A tryptophan, flanked by basic residues, marks one edge of the site considered here on an HxlR-family transcriptional regulator from Bacteroidota. Most of the remaining surface lies toward the C-terminus, where aliphatic side chains mingle with glutamates.

Target sequence: MPFTHHNGPKPTPAQCYNKLNAAGDALYVIGGKWRLRIIIALAEGHKRFNEIQRAIHGISARVLSNELKELEINGFLIRKVYTDFPVSIEYELTPYSDTLSPVIESLISWGEMHRQTIMHSEKPEAIATPVLEEIL

Starting minibinder, 66 residues: MTAAEYYRSAGRRALRSMSRRDRRRAKRLIRRYLRSGTRRAAKRFYDFAERADPDLHIVGELVYLN

Folding the sequences together gives this model.
Amino acid sequence: MPFTHHNGPKPTPAQCYNKLNAAGDALYVIGGKWRLRIIIALAEGHKRFNEIQRAIHGISARVLSNELKELEINGFLIRKVYTDFPVSIEYELTPYSDTLSPVIESLISWGEMHRQTIMHSEKPEAIATPVLEEIL
Amino acid sequence: MTAAEYYRSAGRRALRSMSRRDRRRAKRLIRRYLRSGTRRAAKRFYDFAERADPDLHIVGELVYLN
């Protein structure tokens, strides 16, 4: 149902709190600039640190290392060490991470629609200079 | 939300999150473009932005790819 209400009472305070807490839990796990990008890179088959880093333009090695550690702690990936010569390290998504697939798909779909809606509002040439002046 | 607001937000997020060195280079490239208005200056900013930060890349597309 849309968020607009035509004929019902507003949710109770408890119902509102439950939704806010659930959304907060989700954002704790998947929020931030890099975390979903890392999950998508792993889902696309990138397994080694340098492969993942190359797939995500602009991410530093320190940030990637920290994010991989957080994802491992939260149960979304495992770090495998292969002691064959030479030693190698691979990162793999856990089966639990599959529960994120519909969430990621919905985020991508909504983001594409949102961006398209915004892009119909103004001509790029008219806004480029003002935008650049404002972010300096 | 307007397109201008969308791009401004992306640029501010990028500049806040990137290293001090990259931020200085981004700003230098932006100032060069603002002074000259040339496609060469736009391309230099776009090429840097594409490699440096996904949010700055969005601003690079505005400037160079129209």

Every structure and effect described here is computed, with outcomes resting on a model's assessment of the interface and not on measurement.

Initially, the binder's N-terminus and helix 1 meet target residues between Ile118 and Ile135, while helix 2 covers the target's Leu132 and Leu136. Binder Pro54, in helix 4, rests on the tryptophan, Trp34, and its neighbours Asp53 and Asp55 form salt bridges with target Lys33. Each candidate adds mutations to the template, meaning the best binder design so far.

## Candidate 1

With p.Ala3Arg and p.Ala4Tyr, predicted affinity for the target improves. In the binder's N-terminal loop, Ala3 touches target Ile118 and Glu122; arginine also reaches Met119 and Pro124 and hydrogen-bonds to the target backbone. In helix 1, Tyr4 exchanges alanine's contacts with target Glu122 and Ile127 for Pro130 and Val131. The larger side chains plausibly bury more surface, although their contributions cannot be separated. Both enter the template.

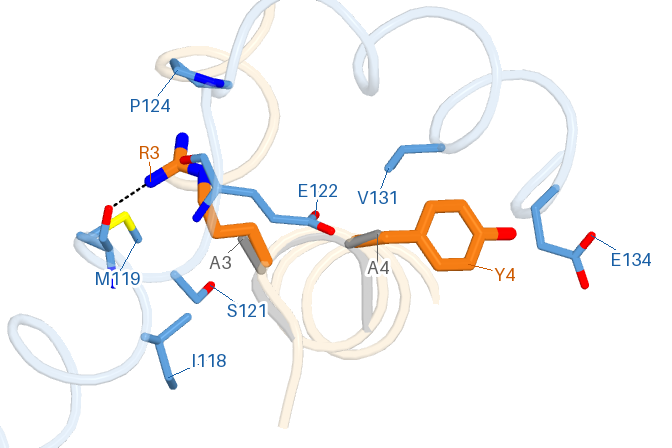
The p.Ala3Arg and p.Ala4Tyr mutations, with old side chains in gray, new ones in orange and target residues, including Ile118, Met119, Glu122 and Val131, in blue. In every panel, a dashed line is a polar contact in that particular model; the text counts only contacts that most of the models share.

## Candidate 2

When p.Arg3Val and p.Arg51Ala are introduced, the modelled complex is far weaker, and the binder cannot be placed reliably. Valine lacks the reach and side-chain hydrogen-bond donors that Arg3 offers target Met119 and Glu122. Binder Arg51, in helix 3, bonds to target Gly58 backbone to backbone, which alanine could in principle still do.

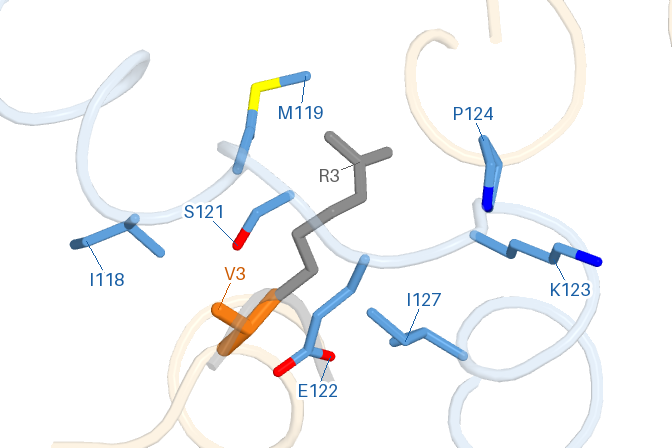
The p.Arg3Val mutation beside target Ile118, Met119, Glu122 and Pro124.

## Candidate 3

In the variant with p.Tyr6Val and p.Arg8Met, the binder's predicted hold is much weaker, with no dependable binding geometry. Both positions lie in helix 1, where Tyr6 rests on target Ile118 and Met119, and Arg8 on target Glu134. Losing the aromatic surface, the positive charge or both could be responsible.

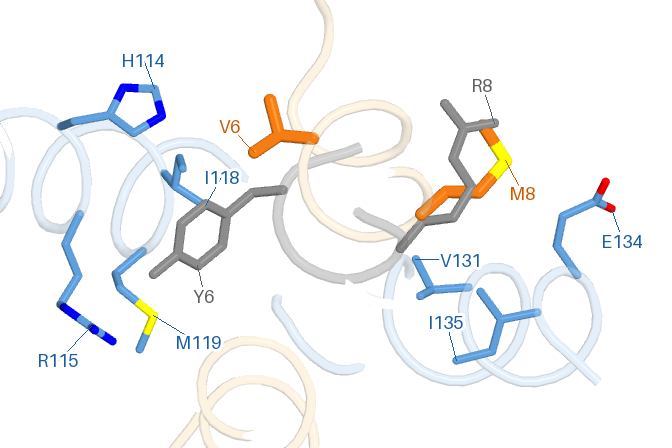
The p.Tyr6Val and p.Arg8Met mutations with target Ile118, Met119 and Glu134.

## Candidate 4

If p.Ile30Thr is made, the binder is expected to bind far worse, and its placement becomes uncertain. Ile30 projects from helix 2 into a cluster of target Leu132, Ile135 and Leu136. Threonine keeps the branched shape but is smaller and polar, which suggests that this patch needs a substantial hydrocarbon partner.

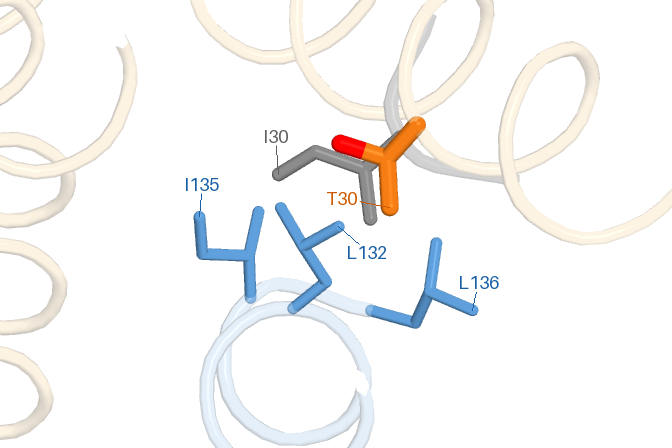
The p.Ile30Thr mutation among target Leu132, Ile135 and Leu136.

## Candidate 5

Introduced into the binder, p.Tyr6Trp lowers the computed affinity. Tryptophan retains tyrosine's packing against target Ile118 and Met119 and extends to Arg115, so the contacts do not explain the decline. The bulkier ring may simply fit less comfortably.

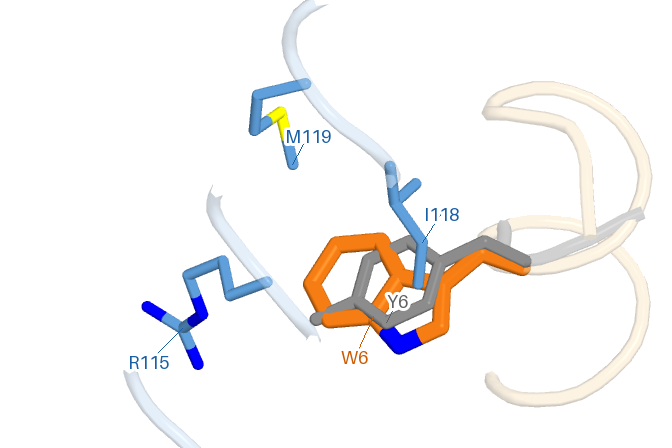
The p.Tyr6Trp mutation with target Arg115, Ile118 and Met119.

## Candidate 6

With p.Arg31Val and p.Ala52Phe, predicted affinity worsens sharply, and no well-defined complex emerges. In the template, Arg31 of helix 2 lies against target Leu136, and Ala52 of helix 3 grazes target Gly58. Valine shortens the first side chain and is a poorer helix former, while phenylalanine may crowd the second site.

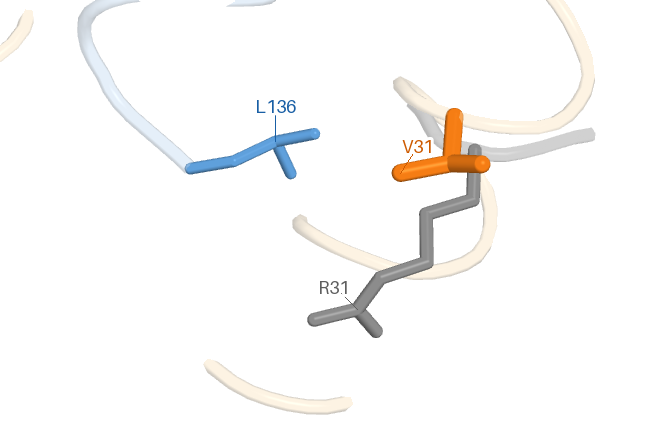
The p.Arg31Val mutation near target Leu136, with the variant laid onto the template's pose.

## Candidate 7

When p.Thr2Val, p.Leu34Tyr and p.Arg51Pro are introduced, the modelled complex is far weaker and its arrangement unresolved. Binder Thr2 only brushes target Ile118, whereas Leu34, in helix 2, fits against target Thr129, Leu132 and Glu133. Tyrosine may be too large there, and proline, having no amide hydrogen, could disturb helix 3 and its backbone bond to target Gly58.

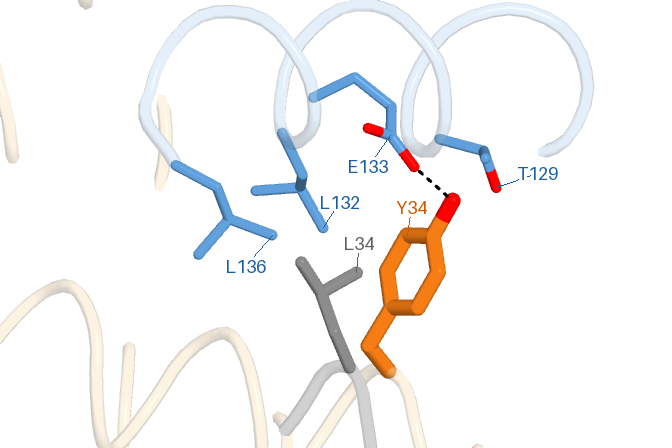
The p.Leu34Tyr mutation beside target Thr129, Leu132, Glu133 and Leu136.

## Candidate 8

In the variant with p.Tyr7Leu and p.Lys27Ile, the computed hold is much weaker, leaving no credible placement. Tyr7 of helix 1 spans target Met119, Ile127 and Val131, a surface that leucine may be too short to cover. Lys27 of helix 2 lies along target Leu136, however, and its replacement could matter as much.

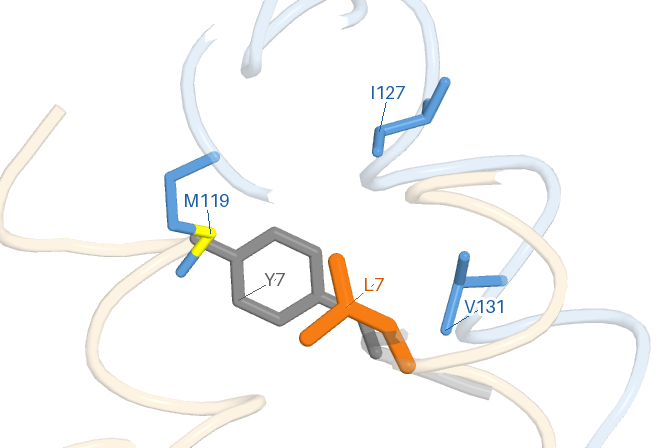
The p.Tyr7Leu mutation with target Met119, Ile127 and Val131.

## Candidate 9

If p.Tyr4Ala, p.Lys27Arg and p.Arg51Lys are made, the binder is predicted to bind far worse, in no clear orientation. Alanine removes the ring that covers target Pro130 and Val131. The other mutations preserve charge near target Leu136 and Gly58, so the missing ring is a reasonable but unproven explanation.

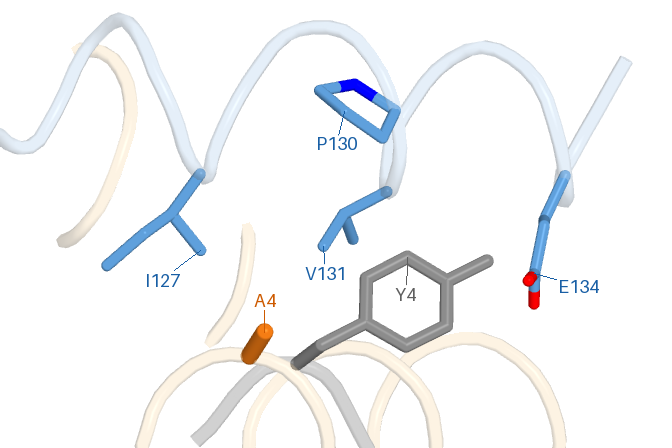
The p.Tyr4Ala mutation near target Ile127, Pro130, Val131 and Glu134.

## Candidate 10

Introduced alone, p.Arg3Val severely compromises predicted affinity, and again the binder has no reliable position. This mutation is therefore sufficient for a loss like that of candidate 2. Valine cannot reproduce arginine's hydrogen bonds to the backbone of target Met119 and Glu122. Since the starting design docks with alanine here, valine's branching may also be unfavorable.

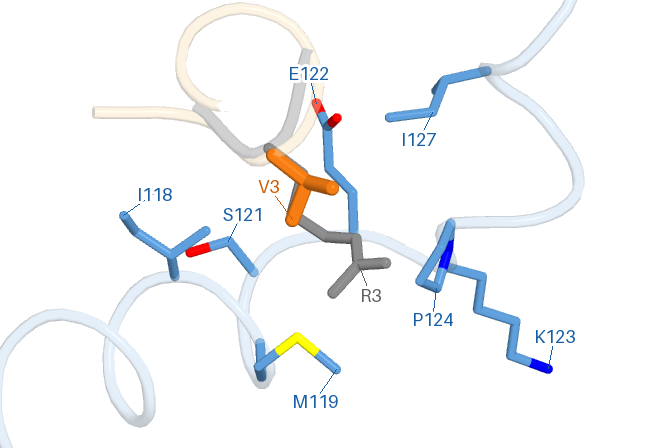
The p.Arg3Val mutation with target Ile118, Met119, Glu122 and Pro124.

## Candidate 11

With p.Ala52Ser, predicted affinity is roughly maintained. Serine, like alanine, makes only glancing contact with target Gly58, consistent with a peripheral position that accepts either small residue. A salt bridge appears between binder Glu61 and target Arg115 without evident benefit, and the template remains candidate 1.

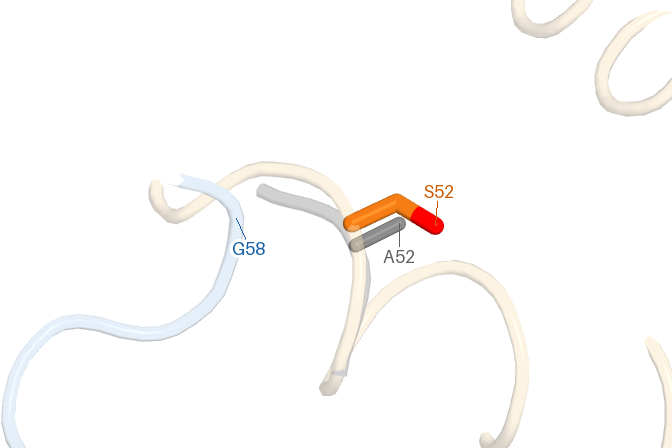
The p.Ala52Ser mutation beside target Gly58.

## Candidate 12

When p.Leu15Val is introduced, the modelled complex is tighter. This helix 1 position keeps its contact with target Ile135, while binder Val59, in helix 4, newly meets target Val131 and Ile135. The shorter side chain may let the target settle closer to helix 4. Although binder Arg3 loses its packing against target Glu122, and binder Leu34 against target Leu132 and Glu133, the mutation joins the template.

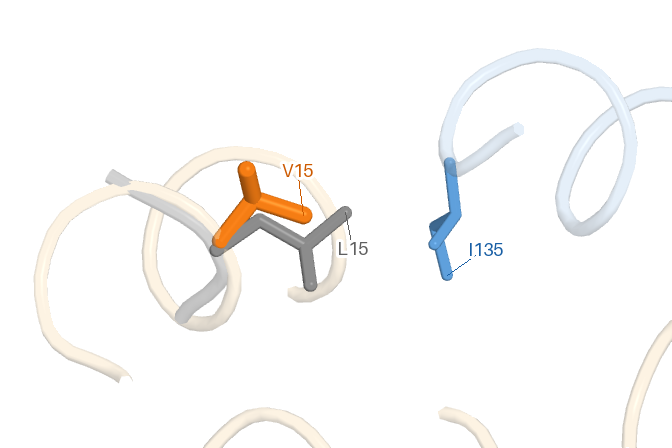
The p.Leu15Val mutation with target Ile135.

## Candidate 13

In the variant with p.Ser17Glu and p.Glu50Tyr, the predicted hold is essentially unchanged. In helix 1, Glu17 turns a hydrogen bond with target Lys33 into a salt bridge. In helix 3, Tyr50 replaces hydrogen bonding to target His57 with packing. These exchanges may each be neutral or may cancel, and the pair is not adopted.

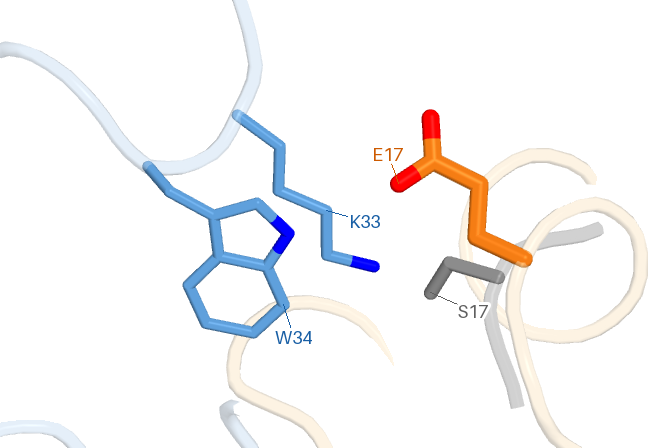
The p.Ser17Glu mutation near target Lys33 and Trp34.

## Candidate 14

If p.Phe45Ile, p.Glu50Gln and p.Leu62Ile are made, the binder is expected to bind far worse. In helix 3, Ile45 scarcely reaches target Leu132, which phenylalanine covers, and Gln50 keeps only the backbone hydrogen bond to target His57. In helix 4, Ile62 trades target Val131 for Met119 and Pro124. Binder Met1 and Tyr6 also lose contacts, suggesting a broad disturbance of packing that cannot be assigned to one mutation.

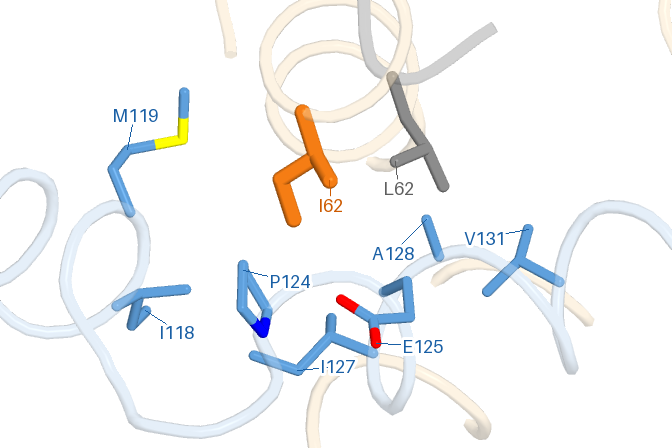
The p.Leu62Ile mutation among target Met119, Pro124, Ile127, Ala128 and Val131.

## Candidate 15

Introduced together, p.Asp22Ser and p.Val59Leu greatly reduce computed affinity, and the docking becomes indeterminate. Asp22, in helix 2, has no consistent target partner, whereas Val59 sits against target Val131 and Ile135. Leucine may overfill that space, although an effect of serine on the binder's own fold remains possible.

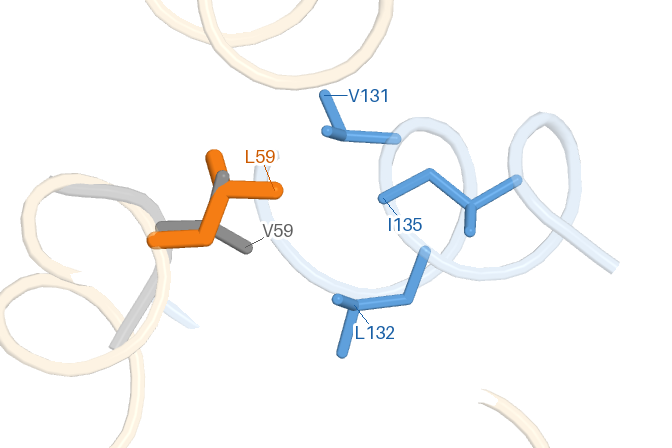
The p.Val59Leu mutation with target Val131, Leu132 and Ile135.

## Candidate 16

With p.Arg3Ile and p.Phe45Leu, predicted affinity falls steeply, and no trustworthy complex results. In the current template, Arg3 contacts target Ile118 and Phe45 contacts target Leu132. Isoleucine is branched like the valine of candidate 10, and leucine removes the ring also lost in candidate 14, so either could contribute.

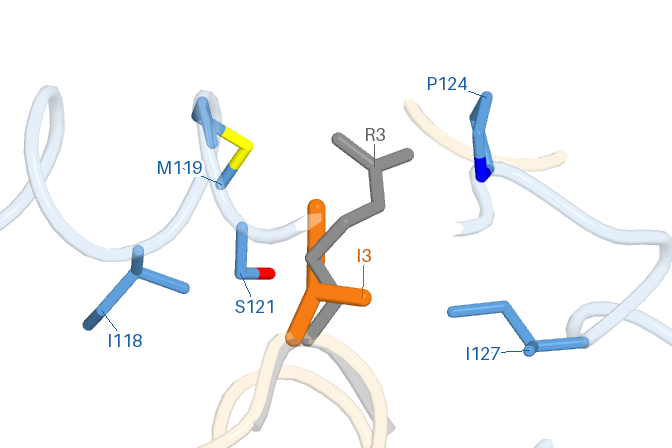
The p.Arg3Ile mutation near target Ile118, Met119 and Pro124, with the variant superimposed on the template's pose.

## Candidate 17

When p.Arg8Gln is introduced, the modelled complex is far weaker. Glutamine still touches target Glu134 and hydrogen-bonds to it, but cannot form arginine's salt bridge. Charge pairing thus appears important in this arrangement of helix 1, and contacts regained by binder Arg3 and Leu34 do not compensate.

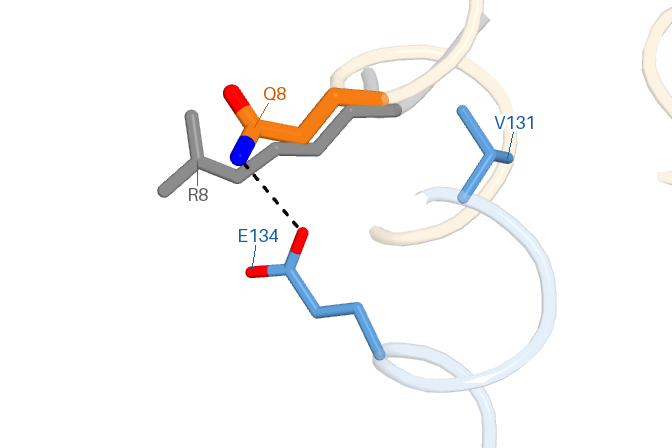
The p.Arg8Gln mutation beside target Val131 and Glu134.

## Candidate 18

In the variant with p.Arg3Ser and p.Pro54Leu, the predicted hold is much weaker, and the binding mode is undefined. Serine shortens the side chain that meets target Ile118. Leucine replaces a compact, rigid ring seated against target Lys33, Trp34 and Arg37, and may alter the start of helix 4. The two effects cannot be distinguished.

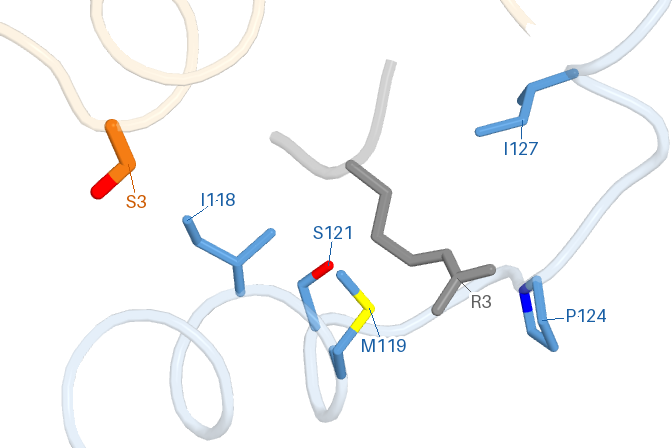
The p.Arg3Ser mutation near target Ile118, Met119 and Ser121, with the variant overlaid on the template's pose.

## Candidate 19

If p.Thr2Ser, p.Arg8Gln and p.Ser17Glu are made, the binder is predicted to bind better, and its pose shifts. Gln8 leaves target Glu134, packs against Ile127 and Pro130, and hydrogen-bonds to the backbone of Ala126. Binder Tyr4 moves from target Pro130 and Val131 to Ile118 and Ser121. Binder Ser2 and Glu17 have no persistent partners, giving up a marginal contact with target Ile118 and a hydrogen bond to target Lys33, respectively.

Because p.Arg8Gln alone is strongly unfavorable, the gain probably depends on the combination and the new alignment of helix 1, although the contacts do not reveal what drives the shift. All three mutations are retained.

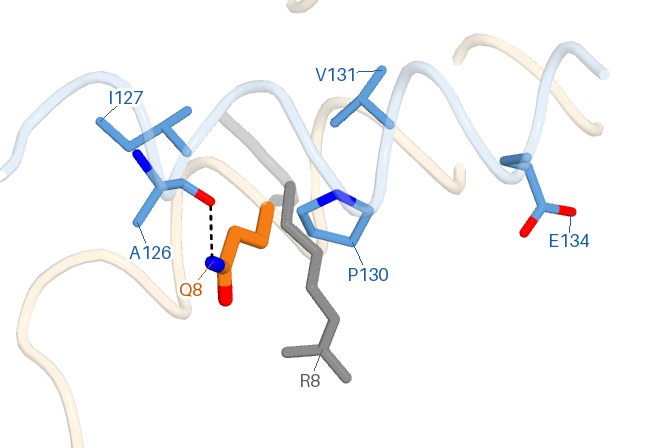
The p.Arg8Gln mutation with target Ala126, Ile127, Pro130 and Glu134.

## The resulting design

Candidate 19 is the best design overall, with a confidently modelled interface and predicted binding far better than that of the starting design. It carries p.Thr2Ser, p.Ala3Arg, p.Ala4Tyr, p.Arg8Gln, p.Leu15Val and p.Ser17Glu.

Final sequence: MSRYEYYQSAGRRAVREMSRRDRRRAKRLIRRYLRSGTRRAAKRFYDFAERADPDLHIVGELVYLN

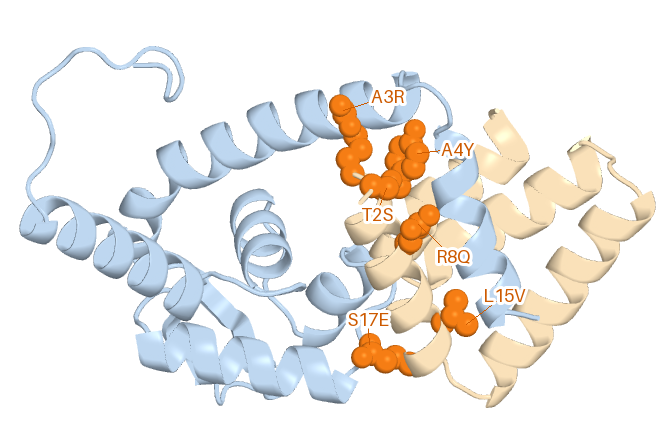
The final complex, with the target in pale blue, the binder in pale orange and side chains that differ from the start as orange spheres.

## What the target asks of a binder

The predictions favor closely fitted hydrophobic coverage of the target's C-terminal region. Binder Val15, Ile30 and Phe45 together cover target Leu132, Ile135 and Leu136, while binder Ile58, Val59 and Leu62 meet target Met119, Ile127, Ala128 and Val131. Aromatic rings at binder positions 4 and 7 lie against target Ile118 and Ile127. Single mutations support isoleucine over threonine at position 30, valine over leucine at 15, tyrosine over tryptophan at 6 and arginine over valine at 3; the other packing preferences rest on contacts and combined mutations.

Around this core, the models favor complementary charge. Binder Asp53 and Asp55 pair with target Lys33, on either side of the proline that rests on target Trp34, and binder Glu61 pairs with target Arg115. Target Glu134 appears to suit an arginine partner, supplied by binder Arg8 before the shift and Arg16 after it, and glutamine at position 8 is favored only in the shifted pose.

The predictions argue against polarity in the hydrophobic cluster, β-branched residues at position 3, and added bulk where a side chain already fits. They favor judging each substitution within the pose that the whole binder adopts.